Substitutions in a helical minibinder against an N-acetyltransferase domain-containing protein

The starting design was a 63-residue binder with three helices, which lay against a helical patch and neighbouring loops of its target, an N-acetyltransferase domain-containing protein. Every structure and outcome here is a computed view of the interface, with nothing measured in a lab.

Target sequence: MPHTAGGQLPDPREVVTGPLDLSARVDEALAVQAVAFGLTDEEIGVRRHIVLRHMSTPGARALGATTEGDRLVGFVYGMPNDRSQWWSTVVEPYLRQEGTEGWLDDSFVITELHVHPAFQHRGIGRGLITRLTDAAAEPRSLLSALDTDSPARALYRSLGYRDLARRVQFPSAPQPYAVMGAWLPLRR

Starting binder: MKKVQKLMKEFRNLMKQPNNKKTIKEYIKIFKKAIELHKKGEISKKLANFIEDAIGWALSRFR

Predicted structure:
Amino acid sequence: MPHTAGGQLPDPREVVTGPLDLSARVDEALAVQAVAFGLTDEEIGVRRHIVLRHMSTPGARALGATTEGDRLVGFVYGMPNDRSQWWSTVVEPYLRQEGTEGWLDDSFVITELHVHPAFQHRGIGRGLITRLTDAAAEPRSLLSALDTDSPARALYRSLGYRDLARRVQFPSAPQPYAVMGAWLPLRR
Amino acid sequence: MKKVQKLMKEFRNLMKQPNNKKTIKEYIKIFKKAIELHKKGEISKKLANFIEDAIGWALSRFR
């Protein structure tokens, strides 16, 4: 039975992961995200702008998971961290309190990871993040995730991510986050 | 510039607000203003990107 699917049954079709021209397929990728999170058209428009800008960043990379007919059912993207960007400025004081602020240098940030609900719980997310980071030039990887017990947190820990800071409060966020980091290559 | 100071004041105030139905339109308004001012050359690309990323996070339903 599905664990987190929003009323969707598991889809048995085979899935392949590989390079994704995310700028060219951005609307398809956002459709996957919108299904998973119920985004409005206006919110999708905001994300479209941001994703396209992120993908123009030197060192940005994306991978996709596709099923029959080259249909996109999951994606991941990331980029080298920049200390001056908003995300870094929010997390830096929390990392400094823990003595882990050095991780903001020479790290590859996993910016978005999404898998269509009907395809979740099949190792697709693990495959996407592992293959994305295998190509990274940086010796370390960073991400943020809700600071709660979750399948996502369990996955990241199994890949070698550990908490660098907990109870990180992003402005306007209803729940705190953890910032997690791992040395590359990821486990397994 | 007064437009930039006003934008930053509105942005900072908005970042203190929760993400909900009452504030969604304000987030989108500030997002669009940052893009507009950057296109006009009134704020830097770096500042516009900063504001855009902050608002993108605030509008996220997956966090």

Helix 3 of the binder made most of the contacts. Its F50, A54 and W57 gathered around target W86, while E52 and D53 formed salt bridges with target R53. From helix 2, binder F31 rested on target V46, H49 and I50. The end of helix 1, the following loop and binder Y27 met the target loop carrying P171 and S172. This design was the initial running best.

In terms of binding the target, K46Y+E52R was predicted to make the binder far inferior to the running best. Binder K46, in helix 3, had only grazed target S84, but E52 had hydrogen-bonded to target H49 and paired with target R53. The mutant could not be placed reliably, so there were no new contacts to read. An arginine facing another arginine is the likely problem, though the tyrosine cannot be cleared.

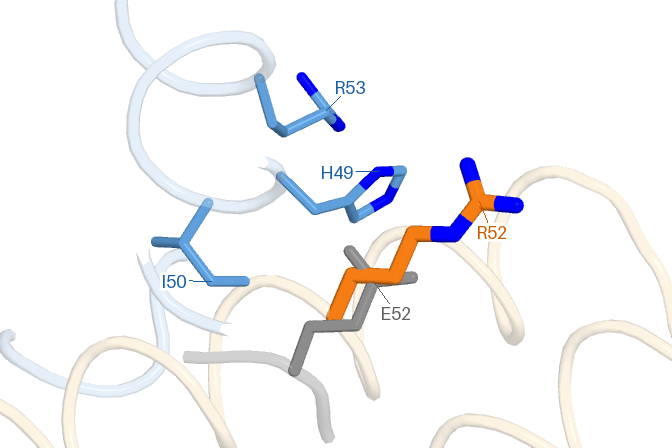
E52R near target H49, I50 and R53, with the old side chain gray, the new one orange and target residues blue. In every panel, a dashed line is a polar contact in that particular model; the text follows the consensus of the predictions, so the two can differ.

If tested, N49Q+D53R would be expected to come out far behind the running best. Both helix 3 residues had engaged target R53, N49 through a hydrogen bond and packing, D53 through a salt bridge. D53 had also bonded to target H54. Again no dependable binding arrangement emerged. Glutamine keeps the amide chemistry of asparagine, so I suspect the charge reversal at 53.

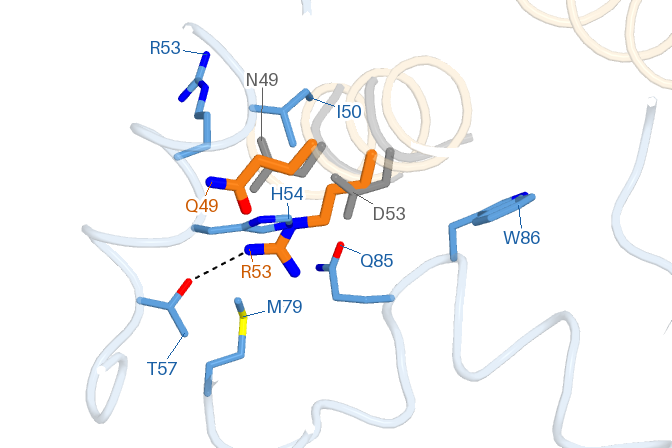
D53R and N49Q near target R53, H54, Q85 and W86.

The computed annotation for A58I+F62Y was affinity-enhancing. In helix 3, A58 had only brushed target S172, whereas the larger isoleucine packed against target W86. In the binder's tail, F62 had lacked a steady contact and Y62 just reached target P174. Binder R61 gained a salt bridge to target E112 and Y27 settled against target S172, although M15 lost its backbone bond to that serine. More hydrophobic cover for the tryptophan is a plausible explanation, but the substitutions were not separated. Both were carried forward.

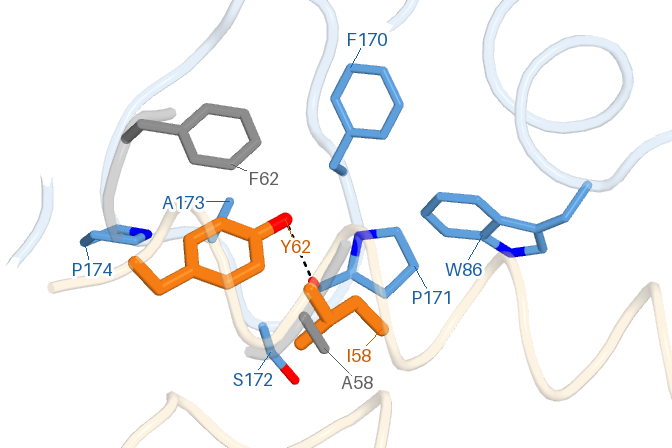
F62Y and A58I near target W86 and the F170 to P174 loop, with the old binder laid onto the new pose.

Y27N+G56M was predicted to leave the binder inferior to the running best. The helix 2 tyrosine had bonded to and packed against target S172, and the shorter asparagine held no steady contact. In helix 3, methionine reached target I50, H54 and E112, where glycine had hardly touched the surface. However, binder I58 left target W86 and binder R61 lost target E112. The added bulk may have displaced the helix, or the lost reach at 27 may have been the cost.

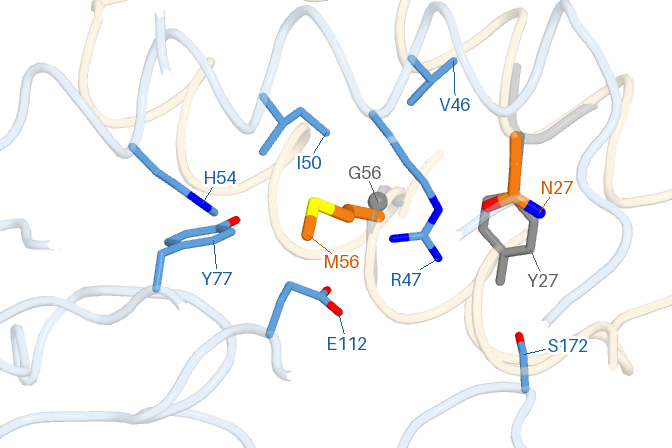
G56M and Y27N with target I50, H54, E112 and S172.

A54P+Y62E would be expected to finish far behind the running best. Proline still touched target W86, and glutamate, like the tyrosine before it, only skimmed target P174. Yet binder D53 lost its bond to target H54, and I58 came off target W86. Proline lacks the backbone NH needed in mid-helix, so distortion of helix 3 is a reasonable guess, with the new tail charge a possible contributor.

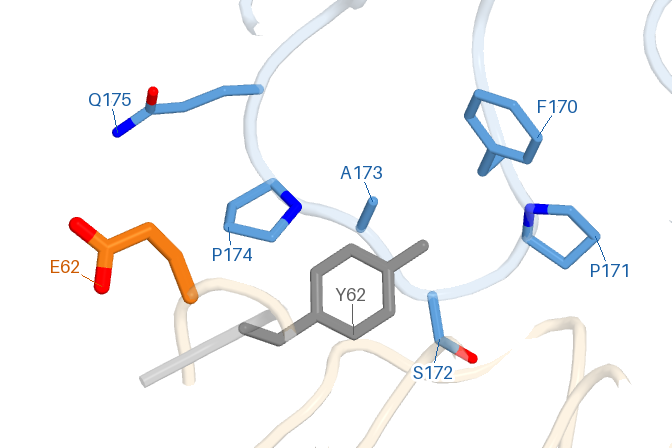
Y62E beside the target loop from F170 to Q175.

M15A+R61K was annotated as affinity-neutral in the prediction. At the end of helix 1, alanine gave up most of the methionine's packing on target P171. In the tail, lysine stayed against target Y177 but lost the arginine's salt bridge to target E112 and its hydrogen bonds to target T111 and Y177. The contacts do not explain why so much could go at no apparent cost. Neither substitution was kept.

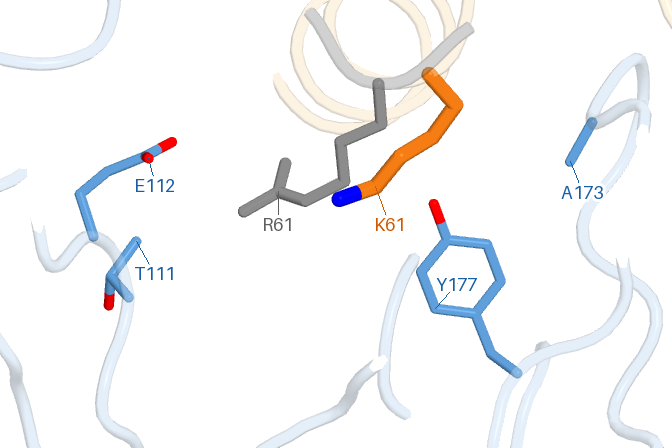
R61K near target T111, E112, A173 and Y177.

For binding the target, M15E+N19I was predicted to make the binder superior to the running best. Glutamate kept the packing on target P171, added a hydrogen bond to target W86 and bonded backbone to backbone with target S172. In the loop after helix 1, I19 retained the backbone bond and packing that asparagine had with S172. Binder Y62 also came to rest on target E43. A carboxylate is a good acceptor for a tryptophan NH, which makes E15 an attractive explanation, though unproven. The pair joined A58I+F62Y in the running best.

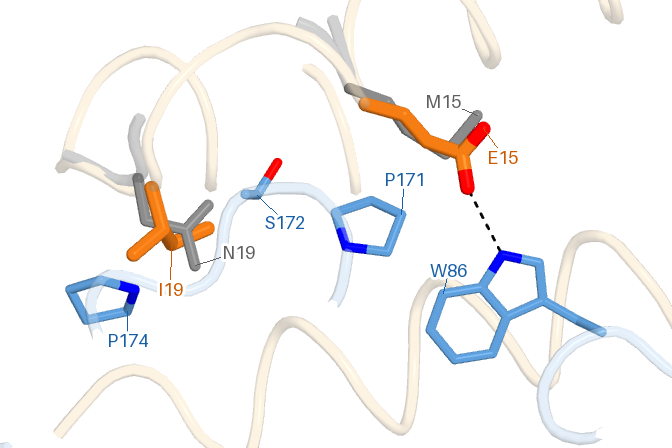
M15E and N19I with target W86, P171, S172 and P174.

In a test, E52Q+A54G would be expected to run level with the running best. Glutamine kept the bond to target H49 and replaced the salt bridge to target R53 with a hydrogen bond. Glycine barely reached target W86, and the binder's tail lost contacts with target E43. Apparently position 52 could do without a negative charge, and 54 without its methyl group. Neither change was adopted.

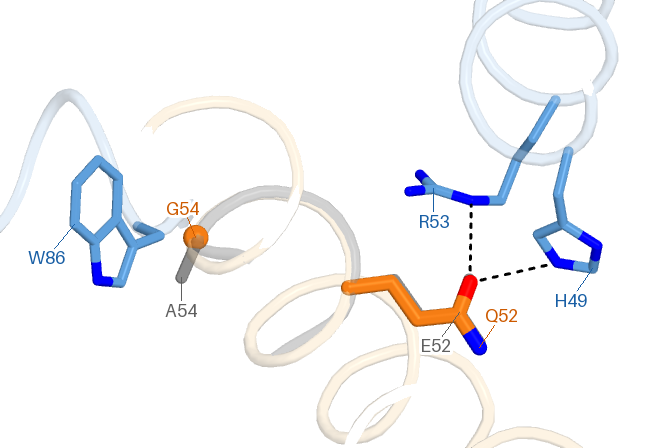
E52Q and A54G with target H49, R53 and W86.

The computed call on N13E+W57H was affinity-reducing. Binder position 13, in helix 1, had no steady contact before or after. W57 had spanned target W86, F170 and Y177, whereas histidine reached only W86. Binder Y27 and Y62 also lost contacts. The smaller, more polar ring probably filled this aromatic site poorly, although an indirect effect of E13 remains possible.

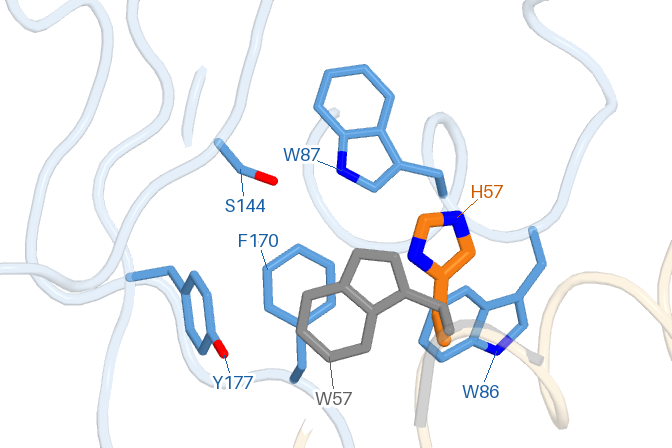
W57H among target W86, W87, F170 and Y177.

D53N+R61K was predicted to bind on par with the running best. Asparagine lost the salt bridge but hydrogen-bonded to target R53, H54 and Q85. Lysine this time kept the bridge to target E112 and bonded to the backbone of target T111. As at 52, a neutral amide seemed an adequate partner for the target's arginine. The running best stayed as it was.

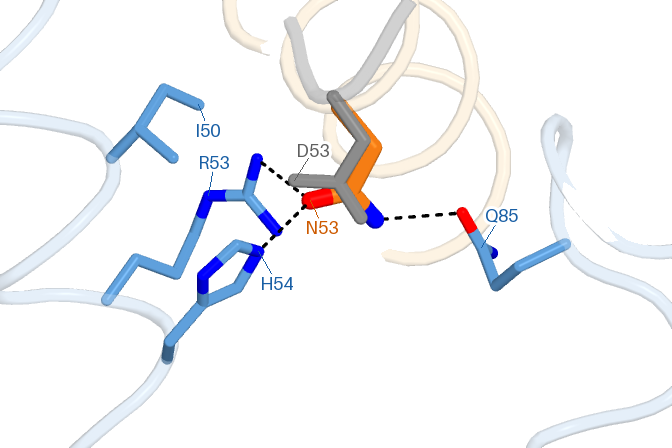
D53N near target I50, R53, H54 and Q85.

L14K+R61K would be expected to fall behind the running best. L14, in helix 1, had made a backbone bond to target S172, which K14 hardly touched, and binder E15 lost its own bond to that serine. K61 lay against target Y177 without bridging to E112. Since R61K had appeared in neutral mutants, suspicion falls on lysine at 14 unsettling the grip on the target loop, though the combination could matter.

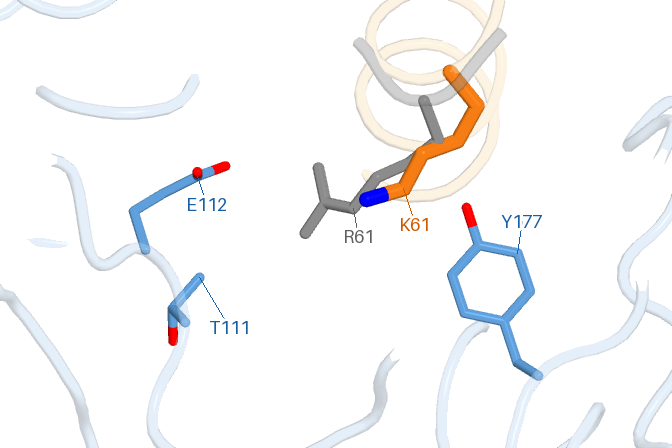
R61K with target T111, E112 and Y177.

The prediction labelled K46A+R61Y affinity-neutral, and it was not carried forward. Alanine lost the hydrogen bond that K46 now made to target S84. Tyrosine traded the bridge to target E112 for packing on target F170, A173 and Y177, while binder W57 lost F170 and Y177. One aromatic ring seems to have taken over part of another's job, with no net gain.

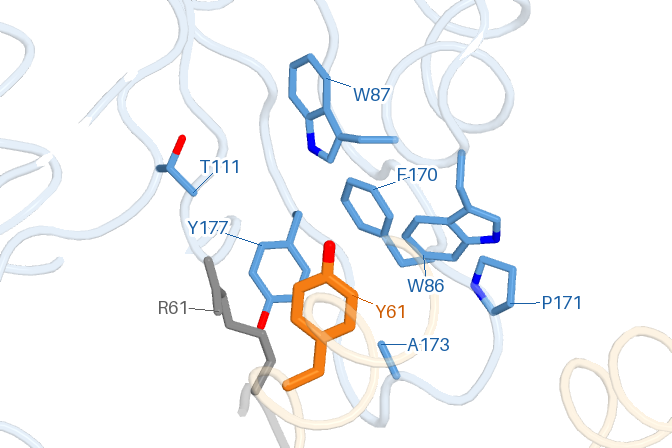
R61Y near target W86, F170, A173 and Y177.

With L14S+Y27K, the binder was predicted to be on par with the running best, which was retained. Serine preserved the backbone bond to target S172, so leucine itself appeared unnecessary for it. K27 lost the tyrosine's packing but still hydrogen-bonded to S172. Lysine is longer than the asparagine tried earlier, suggesting that reach mattered more than a ring.

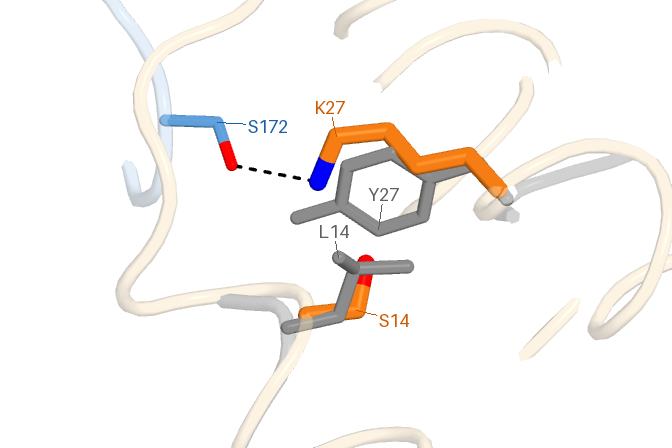
Y27K and L14S beside target S172.

If tested, I19L+R63F would be expected to tie with the running best, so it was set aside. Leucine kept the backbone bond to target S172 but not the packing. The binder's terminal arginine had bonded to the backbone of target F37 and G38 and paired with target E43, while phenylalanine simply lay on target L39. Either that greasy contact compensated, or the tail's polar contacts were worth little.

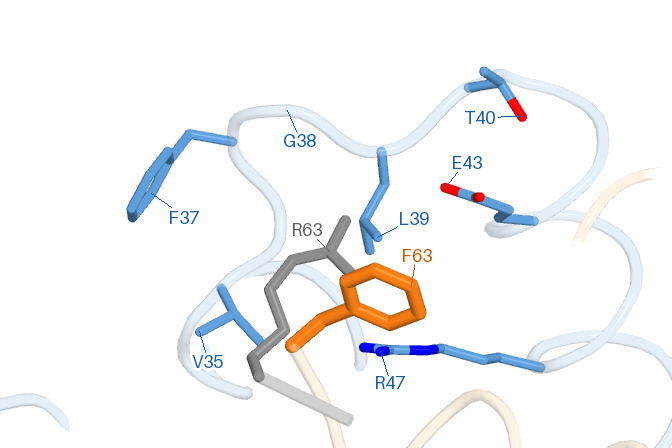
R63F near target F37, G38, L39 and E43.

F31Y+N49Y was computed to be affinity-neutral and was not kept. Y31 stayed on target V46 and H49 but lost I50. Y49 packed against target R53 without the asparagine's hydrogen bond. Aromatic rings sit well against arginine, which may have made up for the missing bond.

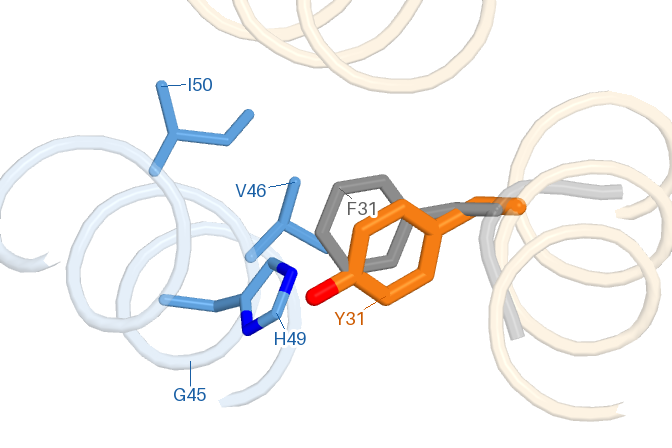
F31Y against target V46, H49 and I50.

In predicted binding, I24R+N49E was on par with the running best and did not replace it. In helix 2, arginine formed a salt bridge with target E43, which isoleucine had only grazed. E49 packed on target R53 without forming a bridge. Binder Y62 moved from target E43 to A173, P174 and Y177, so the new ion pair may merely have replaced an existing contact.

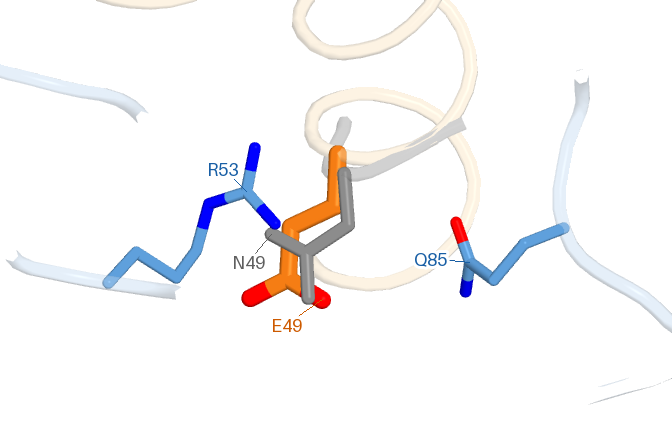
N49E near target R53 and Q85.

A54L+L59M would be expected to land far behind the running best. L54 still packed on target W86, and M59, also in helix 3, kept target V46 and added E43. But binder E15 lost its hold on target W86 and P171, and L14 lost its bond to target S172. Leucine may have crowded the tryptophan and pushed helix 1 away. That fits the tolerance of glycine at 54, although M59 was never tried alone.

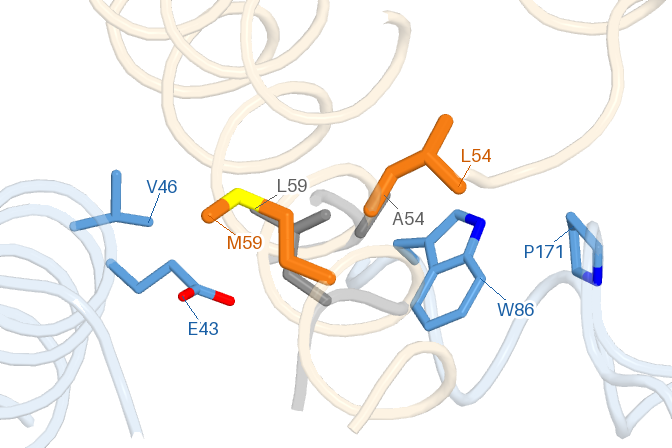
L59M and A54L with target E43, V46, W86 and P171.

The computed annotation for I35Q+Y62F was affinity-neutral. In helix 2, glutamine replaced packing on target H49 with a hydrogen bond, as histidine can take either kind of partner. Phenylalanine left target E43 and lay along target S172, A173 and P174. The tyrosine hydroxyl thus looked dispensable here, and neither substitution was kept.

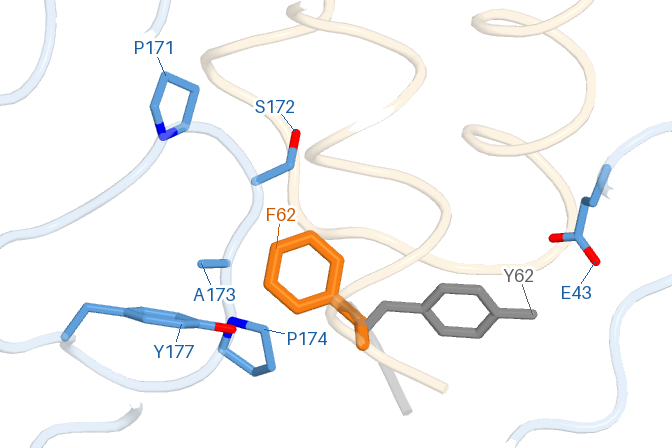
Y62F near target E43 and the P171 to P174 loop.

The best design overall was therefore M15E+N19I+A58I+F62Y, which had a confidently modelled interface and was predicted to bind better than the start.

Final binder: MKKVQKLMKEFRNLEKQPINKKTIKEYIKIFKKAIELHKKGEISKKLANFIEDAIGWILSRYR

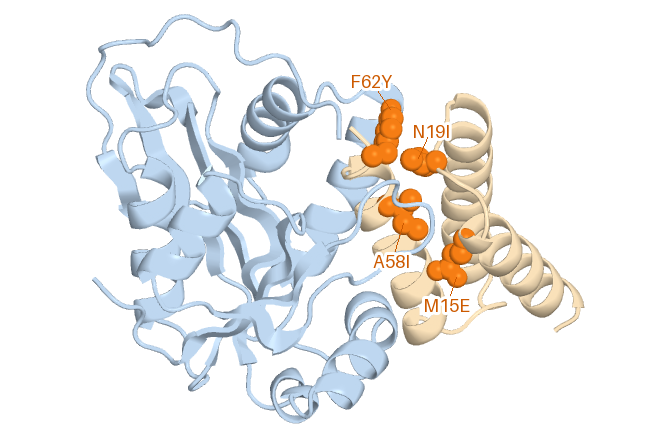
The final complex, with the target pale blue, the binder pale orange and side chains that differ from the start as orange spheres.

The predictions favored a binder that enclosed target W86 and its aromatic neighbours, with tryptophan at binder position 57, phenylalanine at 50, isoleucine at 58 and alanine or glycine at 54. Facing target R53, they favored acids or neutral amides at 52 and 53. Along target P171 and S172, they favored intact backbone bonds from binder 14 to 19, glutamate at 15 and a long hydrogen-bonding side chain at 27. An aromatic ring at 31 covered target V46 and H49, while 24, 35, 49 and the tail accepted varied chemistry.

The substitutions to avoid, each inferred from a paired change, were above all arginine at 52 or 53 and proline or leucine at 54. Histidine at 57, lysine at 14, asparagine at 27 and methionine at 56 also appeared in mutants predicted to bind less well.